# Building a Minibinder Interface on a Peptidylprolyl Isomerase

The target is a peptidylprolyl isomerase from *Emiliania huxleyi*, and the sequence shown may be one domain of it.

Target sequence: GLTKRVVRAGTGECPSEGQSVEVHYTGSLADGSVFDSSRSRGKPIDFTLGMGEVIPGWDLGVSSMQVGEAAVLTIPPEFGYGSSGAGPIPPNATLTFEVELVS

Starting binder sequence: SMKLRLLAAYRNLPRFVPEYQALAEEDAGKMDAKRMAMIHRHAQKMLRKMKAYLKENPDDEEMKAVAADHEKLVRQYKPLVKIAKRANQ

Here is the predicted structure of the unmutated complex.
């Protein structure tokens, strides 16, 4: 299922539903190939937590993170792009995201 | 990438069953009206981003189809938000 492995601890409260968050990430497929990264663009992305603007694994995973936390999210397809896939994401893909909650 | 974020937003937008209009209206009446309005507002935002993406990527047939279907879903939301607001009063 959906799992999180903390790489670097953060501090303070976890963000709430409806809060705007900024996240750095690198996403990879099971074969290790990177399909997307905010770090190659030089700035984090922002989204409103819990509103479905991102895949469910992110809404759940980021909601458990503190500011400054870095973690690896392992996202099974039911919390990702499912049996359909999307663009470079094949059907039934488990995704690995290295995520840092910047603010 | 922006494309993957837009595809996720499209996939995640809650669906009502338009073939069964009465069921869609009944389900809307059970939902929190503020949350429904928020979802609708965010869905409209993502539609604008899909259209902006397509302006820069006019031959992306996948995103054309997604944006068209997403637009239909957004239009479906407007009357359902009104129903939820009345039901929550």
């Amino acid at each position: 299922g959906l799992t999180k492995r903390v790489v670097r601890a953060g501090t303070g409260e976890c963000p709430s539903e409806g809060q705007s968050v900024e996240v750095h990430y690198t996403g990879s497929l099971a074969d290790g190939s990177v399909f997307d990264s905010s770090r190659s663009r030089g700035k984090p992305i922002d989204f409103t937590l819990g509103m479905g603007e991102v895949i469910p694994g992110w809404d759940l995973g980021v909601s458990s993170m503190q500011v400054g936390e870095a973690a690896v999210l392992t996202i099974p397809p039911e919390f990702g792009y499912g049996s359909s896939g999307a663009g470079p994401i094949p059907p039934n893909a488990t995704l690995t995201f290295e995520v840092e909650l910047v603010s | 990438s922006m494309k993957l974020r837009l595809l996720a937003a499209y996939r995640n937008l809650p669906r009502f069953v338009p073939e069964y209009q009465a069921l869609a209206e009944e389900d809307a009446g059970k939902m929190d009206a503020k949350r429904m309005a928020m979802i609708h507002r965010h869905a409209q935002k993502m539609l604008r981003k899909m259209k902006a993406y397509l302006k820069e990527n006019p031959d992306d047939e996948e995103m054309k189809a997604v944006a068209a279907d997403h637009e239909k879903l957004v239009r479906q939301y407007k009357p359902l938000v009104k129903i939820a607001k009345r039901a929550n009063q």

Structures and binding outcomes alike are computed here, not measured in any experiment.

## Helices 2 and 3: positions 35 and 77

Step 1 makes a single edit to the starting binder, R35M, in helix 2. The edited binder is less likely to bind, by the model, and the start remains the best design so far. Neither version settles into a placement on the target that the model trusts, so no contacts can explain the drop. What is certain is the chemistry: a long, positively charged side chain becomes a neutral, greasy one.

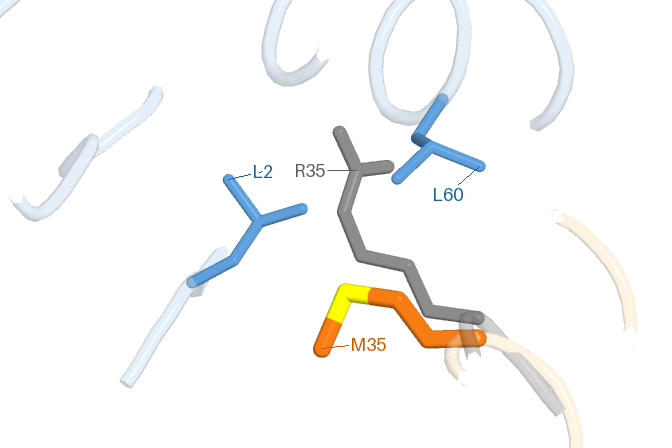
R35M, with the old binder laid onto the new pose: the old side chain is gray, the new one orange, and the target's Leu2 and Leu60 blue. Dashes in these pictures mark polar contacts in a single prediction; the description keeps to bonds found in a majority of the models.

Step 2 is also a single edit, Y77F, in helix 3 of the binder. By the model, this design is far more likely to bind, and F77 is carried forward. The binder now has a trusted placement on the target, yet Phe77 itself makes no lasting contact there. The benefit therefore seems indirect. One inference is that losing the polar hydroxyl suits the binder's own fold, though the contacts cannot confirm it.

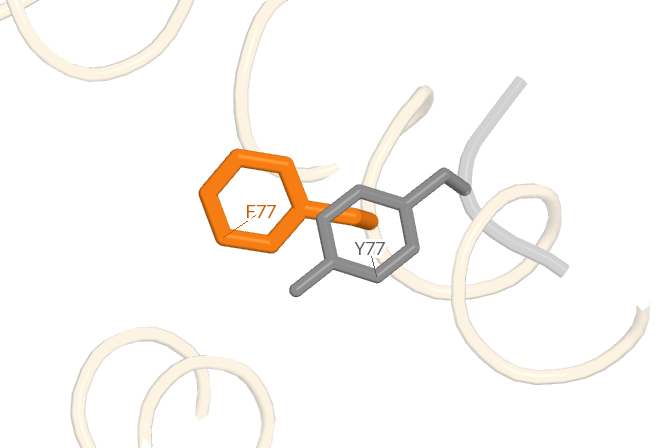
Y77F in helix 3 of the binder, with no target residue close enough to be drawn.

## Helix 1 along the target's Gly52 to Ala86 surface

Step 3 combines four edits: S1Q in the leading loop, A8M and N12D in helix 1, and M46I in helix 2. The model finds the result far less likely to bind, so none is kept. In the best design so far, the backbone of binder Ser1 hydrogen-bonds to target Asp36, Ala8 nestles against target Val54, Ile55 and Tyr81, and the Asn12 side chain hydrogen-bonds to the backbone of target Gly52 and Val54. Met46 only grazes target Glu53. The edited binder has no trusted placement. A likely contributor is size, since Met8 is much bulkier than the alanine it replaces, but the four edits are not separated.

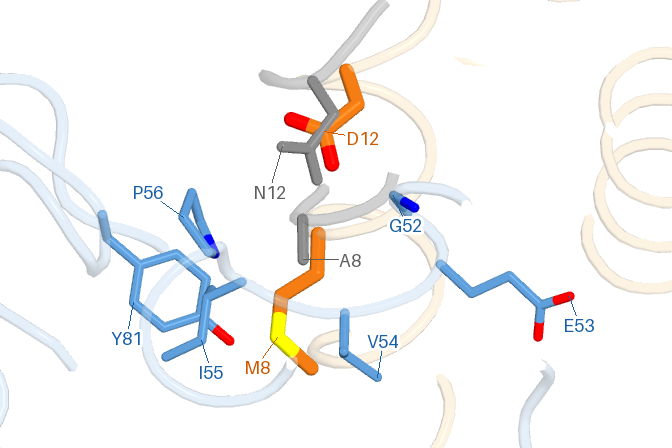
A8M and N12D in helix 1, with target residues Gly52, Glu53, Val54, Ile55, Pro56 and Tyr81.

Step 4 isolates one edit in helix 1, L7G. It leaves the binder less likely to bind, by the model, and Leu7 stays. Leu7 lies against target Ala86, whereas Gly7 has only a glancing contact with target Tyr81. The simplest inference is that glycine, having no side chain beyond a hydrogen, gives up the contact and puts nothing in its place.

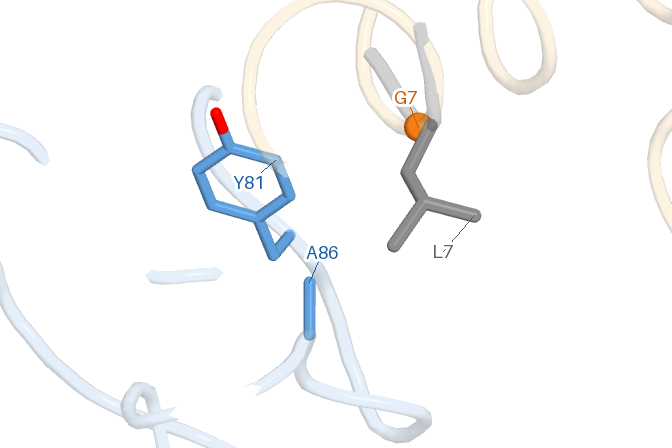
L7G in helix 1, with target residues Tyr81 and Ala86.

Step 5 brings together R11N, N12D and F16Y in helix 1 with R35K in helix 2. Far less likely to bind is the model's verdict, and the best design so far stands. There, the Arg11 side chain hydrogen-bonds to the backbone of target Gly80 and lies along target Tyr81, Asn12 holds the backbone of target Gly52 and Val54, and Arg35 forms a salt bridge with target Glu17. Phe16 has no lasting contact. With the edits, the trusted placement disappears. One plausible factor is that Asp12 brings a negative charge to a stretch of target that includes Glu53, but the edits cannot be told apart.

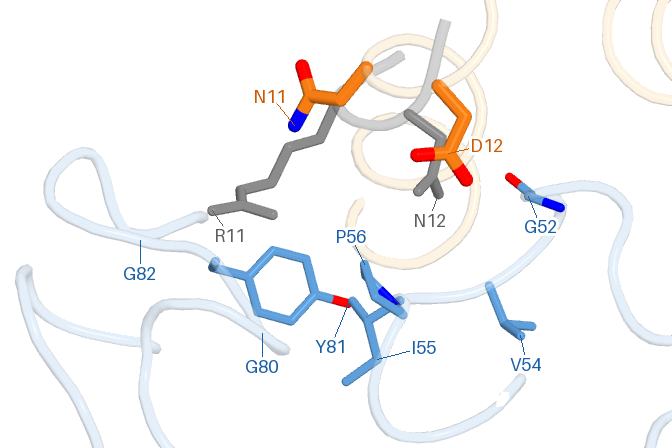
N12D and R11N in helix 1, with target residues Gly52, Val54, Ile55, Pro56, Gly80, Tyr81 and Gly82.

Step 6 tests R11Q and Q21E in helix 1 together with R35E and M38R in helix 2. The combination is far less likely to bind, by the model, and is dropped. Gln11 only brushes target Gly80, Tyr81, Ser84 and Gly85. Position 21 has no lasting contact before or after. Arg38 keeps Met38's contact with target Met51 but loses the one with target Gly18, while binder Phe16 gains contact with target Gly52. The clearest liability is at position 35: a salt bridge with target Glu17 becomes two negative charges close together, which probably repel.

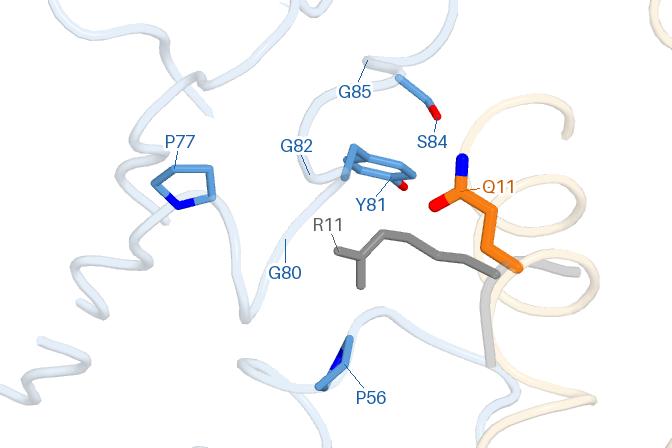
R11Q in helix 1, with target residues Pro56, Pro77, Gly80, Tyr81, Gly82, Ser84 and Gly85.

Step 7 places four edits in helix 1: L7A, R11Q, N12S and P18A. This time the binder is more likely to bind, according to the model, and all four are carried forward. Ala7 now rests on target Tyr81 instead of Ala86. Gln11 loses Arg11's hydrogen bond to the backbone of Gly80 but still lies against Tyr81. Ser12 keeps its contact with target Gly52 and a hydrogen bond to the backbone of Val54. Elsewhere, binder Leu4, Arg15 and Phe16 gain contacts with target Asp36, Phe79 and Met51, respectively. Position 18 touches nothing on the target, but alanine generally suits a helix better than proline does, which may help. The share owed to each edit is unknown.

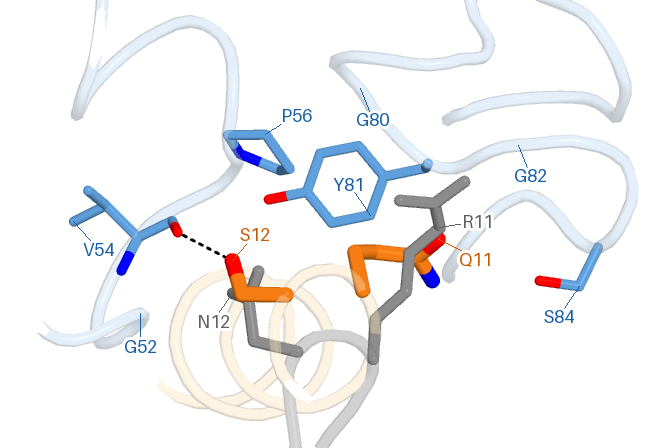
R11Q and N12S in helix 1, with target residues Gly52, Val54, Pro56, Gly80, Tyr81, Gly82 and Ser84.

## From target Glu17 to the Gly87 backbone

Step 8 edits all three helices: Q11T and F16I in helix 1, I39R in helix 2 and E62D in helix 3. The outcome is a binder less likely to bind, by the model, and the best design so far is unchanged. Arg39 actually gains a salt bridge with target Glu17 and a hydrogen bond to the backbone of Gly50. Against that, Thr11 and Ile16 keep only weak contacts, binder Arg15 loses target Pro56 and Phe79, and Asp62 no longer hydrogen-bonds to the backbone of target Gly87. Reach is a reasonable inference, since threonine and aspartate are shorter than the glutamine and glutamate they replace.

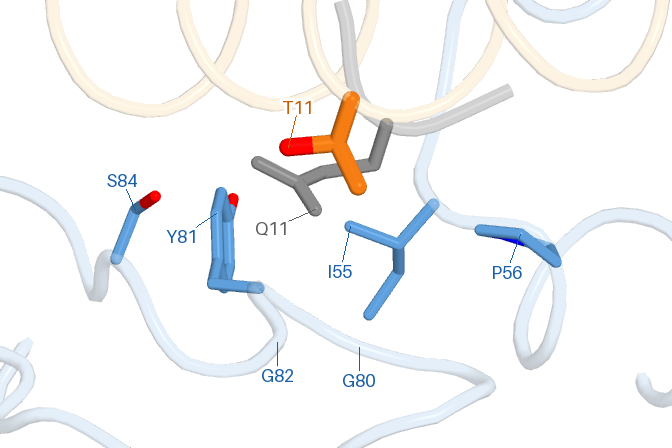
Q11T in helix 1, with target residues Ile55, Pro56, Gly80, Tyr81, Gly82 and Ser84.

Step 9 joins K3H in helix 1, M46A in helix 2 and D69E in helix 3. The model rates the binder about as likely to bind as before, and the edits are not kept. Lys3 grazes target Gly87, and His3 does little more, reaching Ala86 as well. Met46's faint contact with target Glu53 vanishes, and position 69 has none to lose. Little contact changes, which fits the even result.

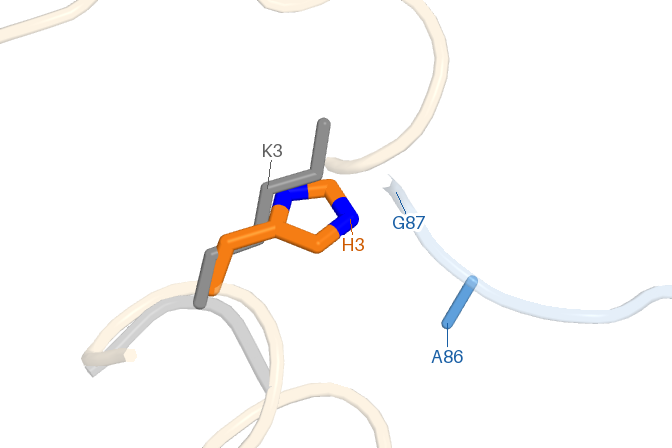
K3H in helix 1, with target residues Ala86 and Gly87.

Step 10 groups three helix 1 edits, R5Q, A7S and R15K. Again the predicted likelihood of binding is about level, and the best design so far stays as it is. Arg5 has a salt bridge with target Glu53 and a hydrogen bond to the backbone of Asp46, while Gln5 merely skims both residues. Ser7 keeps Ala7's place against target Tyr81. Lys15 stays on target Pro56 but loses Phe79, and binder Phe16 loses Gly52. These losses would suggest a decline, so the contacts do not explain the tie.

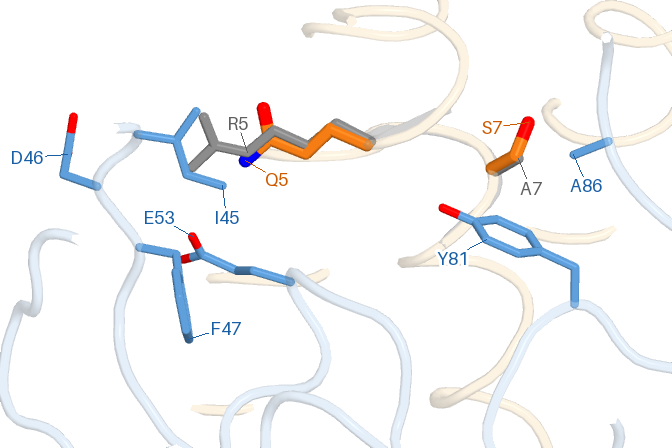
R5Q and A7S in helix 1, with target residues Ile45, Asp46, Phe47, Glu53, Tyr81 and Ala86.

Step 11 pairs K3Y and A7R in helix 1 with R35W in helix 2. By the model, the new binder is less likely to bind, and the edits are set aside. Tyr3 and Arg7 both add contacts, including hydrogen bonds to the backbone of target Gly87 and Gly85, respectively. Trp35 settles on target Gly18, Gly50 and Met51 but loses the salt bridge with Glu17. Binder Leu4 and Ala8 also lose contacts, with target Ala86 and Tyr81. A fair inference is that neutral tryptophan cannot replace arginine's charge opposite Glu17.

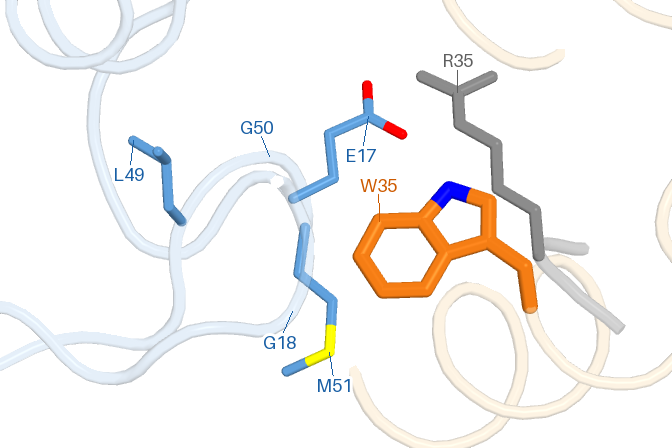
R35W in helix 2, with target residues Glu17, Gly18, Leu49, Gly50 and Met51.

## The Leu4 and Ala8 contacts, and the polar contacts around them

Step 12 applies L4W, A8L and R15A in helix 1 and K45Q in helix 2. The model makes this binder far less likely to bind, and nothing is carried forward. Leu4 touches six target residues, Phe35, Asp36, Tyr81, Ala86, Pro88 and Ile89, and Ala8 fits against Val54, Ile55 and Tyr81. Arg15 lies on target Pro56 and Phe79, and Lys45 forms a salt bridge with Glu53. After the edits, no placement is trusted. Trp4 and Leu8 are both larger than what they replace, so crowding is a likely factor, unproven in a mixture of four.

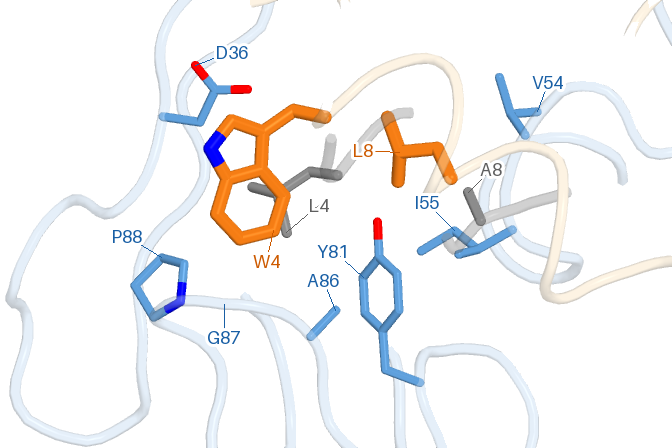
L4W and A8L in helix 1, with target residues Asp36, Val54, Ile55, Tyr81, Ala86, Gly87 and Pro88.

Step 13 stays within helix 1, with R5M, A7L, S12N and A18P; the last three restore starting residues. Far less likely to bind, says the model, and the best design so far is retained. Met5 swaps Arg5's polar contacts for target Ile45, Leu7 returns to Ala86, and Asn12 regains its hydrogen bond to the backbone of Gly52. Some other contacts are gained and some lost, so the tally does not settle the matter. Proline's poor fit within a helix is one possible reason, although residue 18 never touches the target.

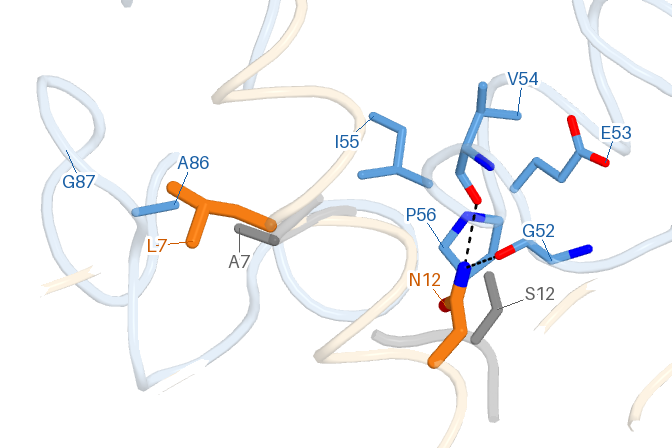
S12N and A7L in helix 1, with target residues Gly52, Glu53, Val54, Ile55, Pro56, Ala86 and Gly87.

Step 14 spreads A9L, R35G, H42Y and E62M across the three helices. The predicted outcome is a binder far less likely to bind, and the edits are discarded. Ala9 has only faint contacts, but Arg35 pairs with target Glu17, His42 rests on Thr48 and Met51 and hydrogen-bonds to Glu53, and Glu62 hydrogen-bonds to the backbone of Gly87. The trusted placement is lost. Glycine and methionine cannot supply the charges of Arg35 and Glu62, which probably matters, though the edits are not isolated.

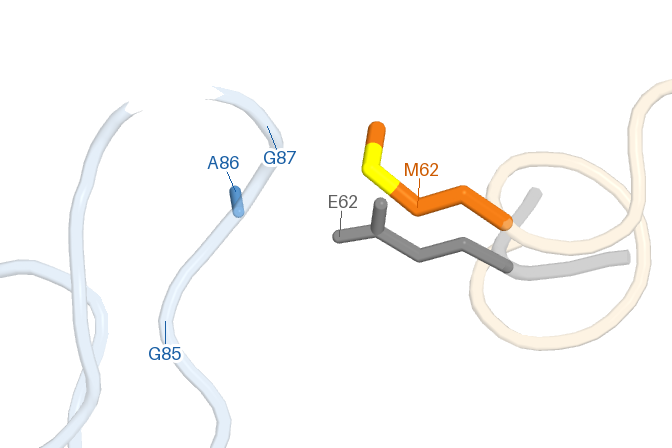
E62M in helix 3, with the variant laid onto the earlier design's pose and target residues Gly85, Ala86 and Gly87.

## Helix 1's outer positions and the Gly87 contact

Step 15 sets K3H, P14K and E25K in helix 1. The binder becomes far more likely to bind, by the model, and all three edits are carried forward. His3 only skims target Ala86 and Gly87, and positions 14 and 25 make no lasting contact. Binder Gln11 gains a hydrogen bond to target Ser84, while Arg5 loses its salt bridge with Glu53 and Phe16 its contact with Met51. Such modest changes hardly account for a large gain. Replacing a helical proline with lysine may steady helix 1, but that remains an inference.

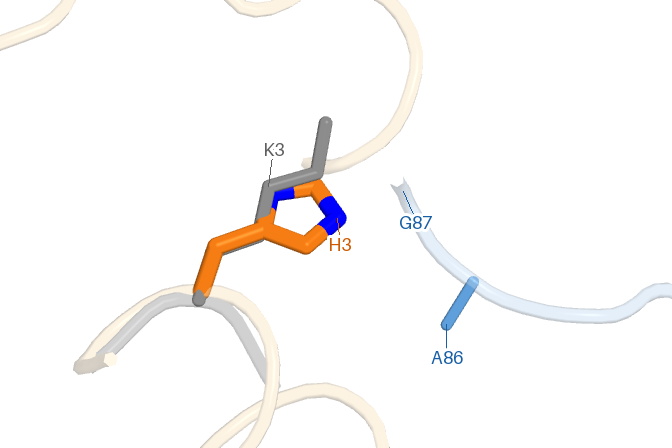
K3H in helix 1, with target residues Ala86 and Gly87.

Step 16 is the single edit E62L in helix 3. It makes the binder far less likely to bind, by the model, so Glu62 remains. Leu62 has no lasting contact, and the hydrogen bond to the backbone of target Gly87 is gone. Several neighboring contacts shift: binder His3 gains Ala86, for example, while Leu4 loses Pro88. Because the edit stands alone, the drop belongs to it, and the likely reason is that leucine's side chain cannot hydrogen-bond.

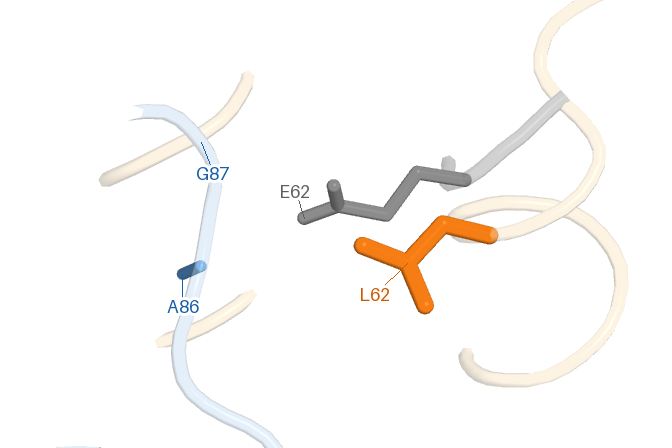
E62L in helix 3, with target residues Ala86 and Gly87.

The overall best is the design from step 15, predicted to be far more likely to bind than the start. It carries K3H, L7A, R11Q, N12S, P14K, P18A, E25K and Y77F.

Final binder sequence: SMHLRLAAAYQSLKRFVAEYQALAKEDAGKMDAKRMAMIHRHAQKMLRKMKAYLKENPDDEEMKAVAADHEKLVRQFKPLVKIAKRANQ

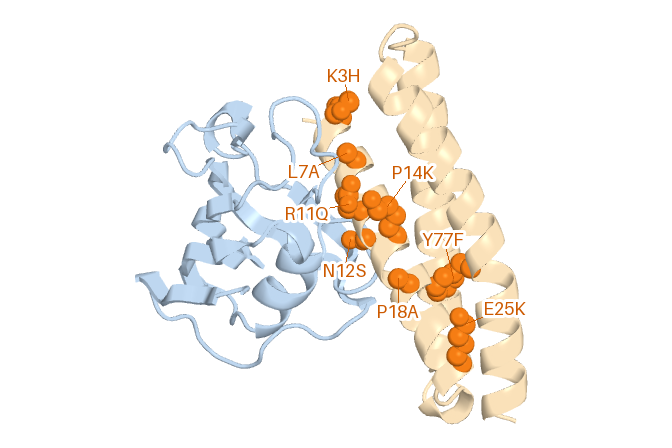
The whole final complex, with the target pale blue, the binder pale orange and the side chains that differ from the start shown as orange spheres.

## What this target wants from a binder

The predictions favor a helix 1 that presents small and greasy side chains to the target. Leucine at position 4 covers the patch around target Tyr81, Ala86 and Pro88; its only replacement, tryptophan, falls in a mixed step. Position 8 favors alanine, as methionine and leucine both appear in steps that drop sharply. Position 7 favors alanine, with serine about level in combination. Glycine does worse than leucine there when tested alone, and larger residues fare poorly in mixed steps.

Polar reach matters next. Glutamine at position 11 suits target Tyr81 and Ser84, but it appears in both rising and falling steps, so it is not sufficient alone. Serine at position 12 suits the backbone of Val54, while aspartate there occurs only in steps that fall far. Arginine at position 5 looks helpful but not essential.

On helix 2, arginine is favored at position 35, opposite target Glu17. Every replacement tried accompanies a decline, even lysine, which keeps the charge, though only methionine is tested alone. Met38 and Ile39 cover target Met51, while His42 and Lys45 answer Glu53; changes at these four are known only from mixed steps.

The firmest contact lesson is glutamate at position 62, which reaches the backbone of Gly87: leucine alone costs a great deal. Away from the target, phenylalanine at position 77 is clearly favored over tyrosine. The predictions also advise against proline at positions 14 and 18 in helix 1, with the caution that its effect is never isolated. Above all, they disfavor negative charge near Glu17 and Glu53, and bulk where alanine already fits.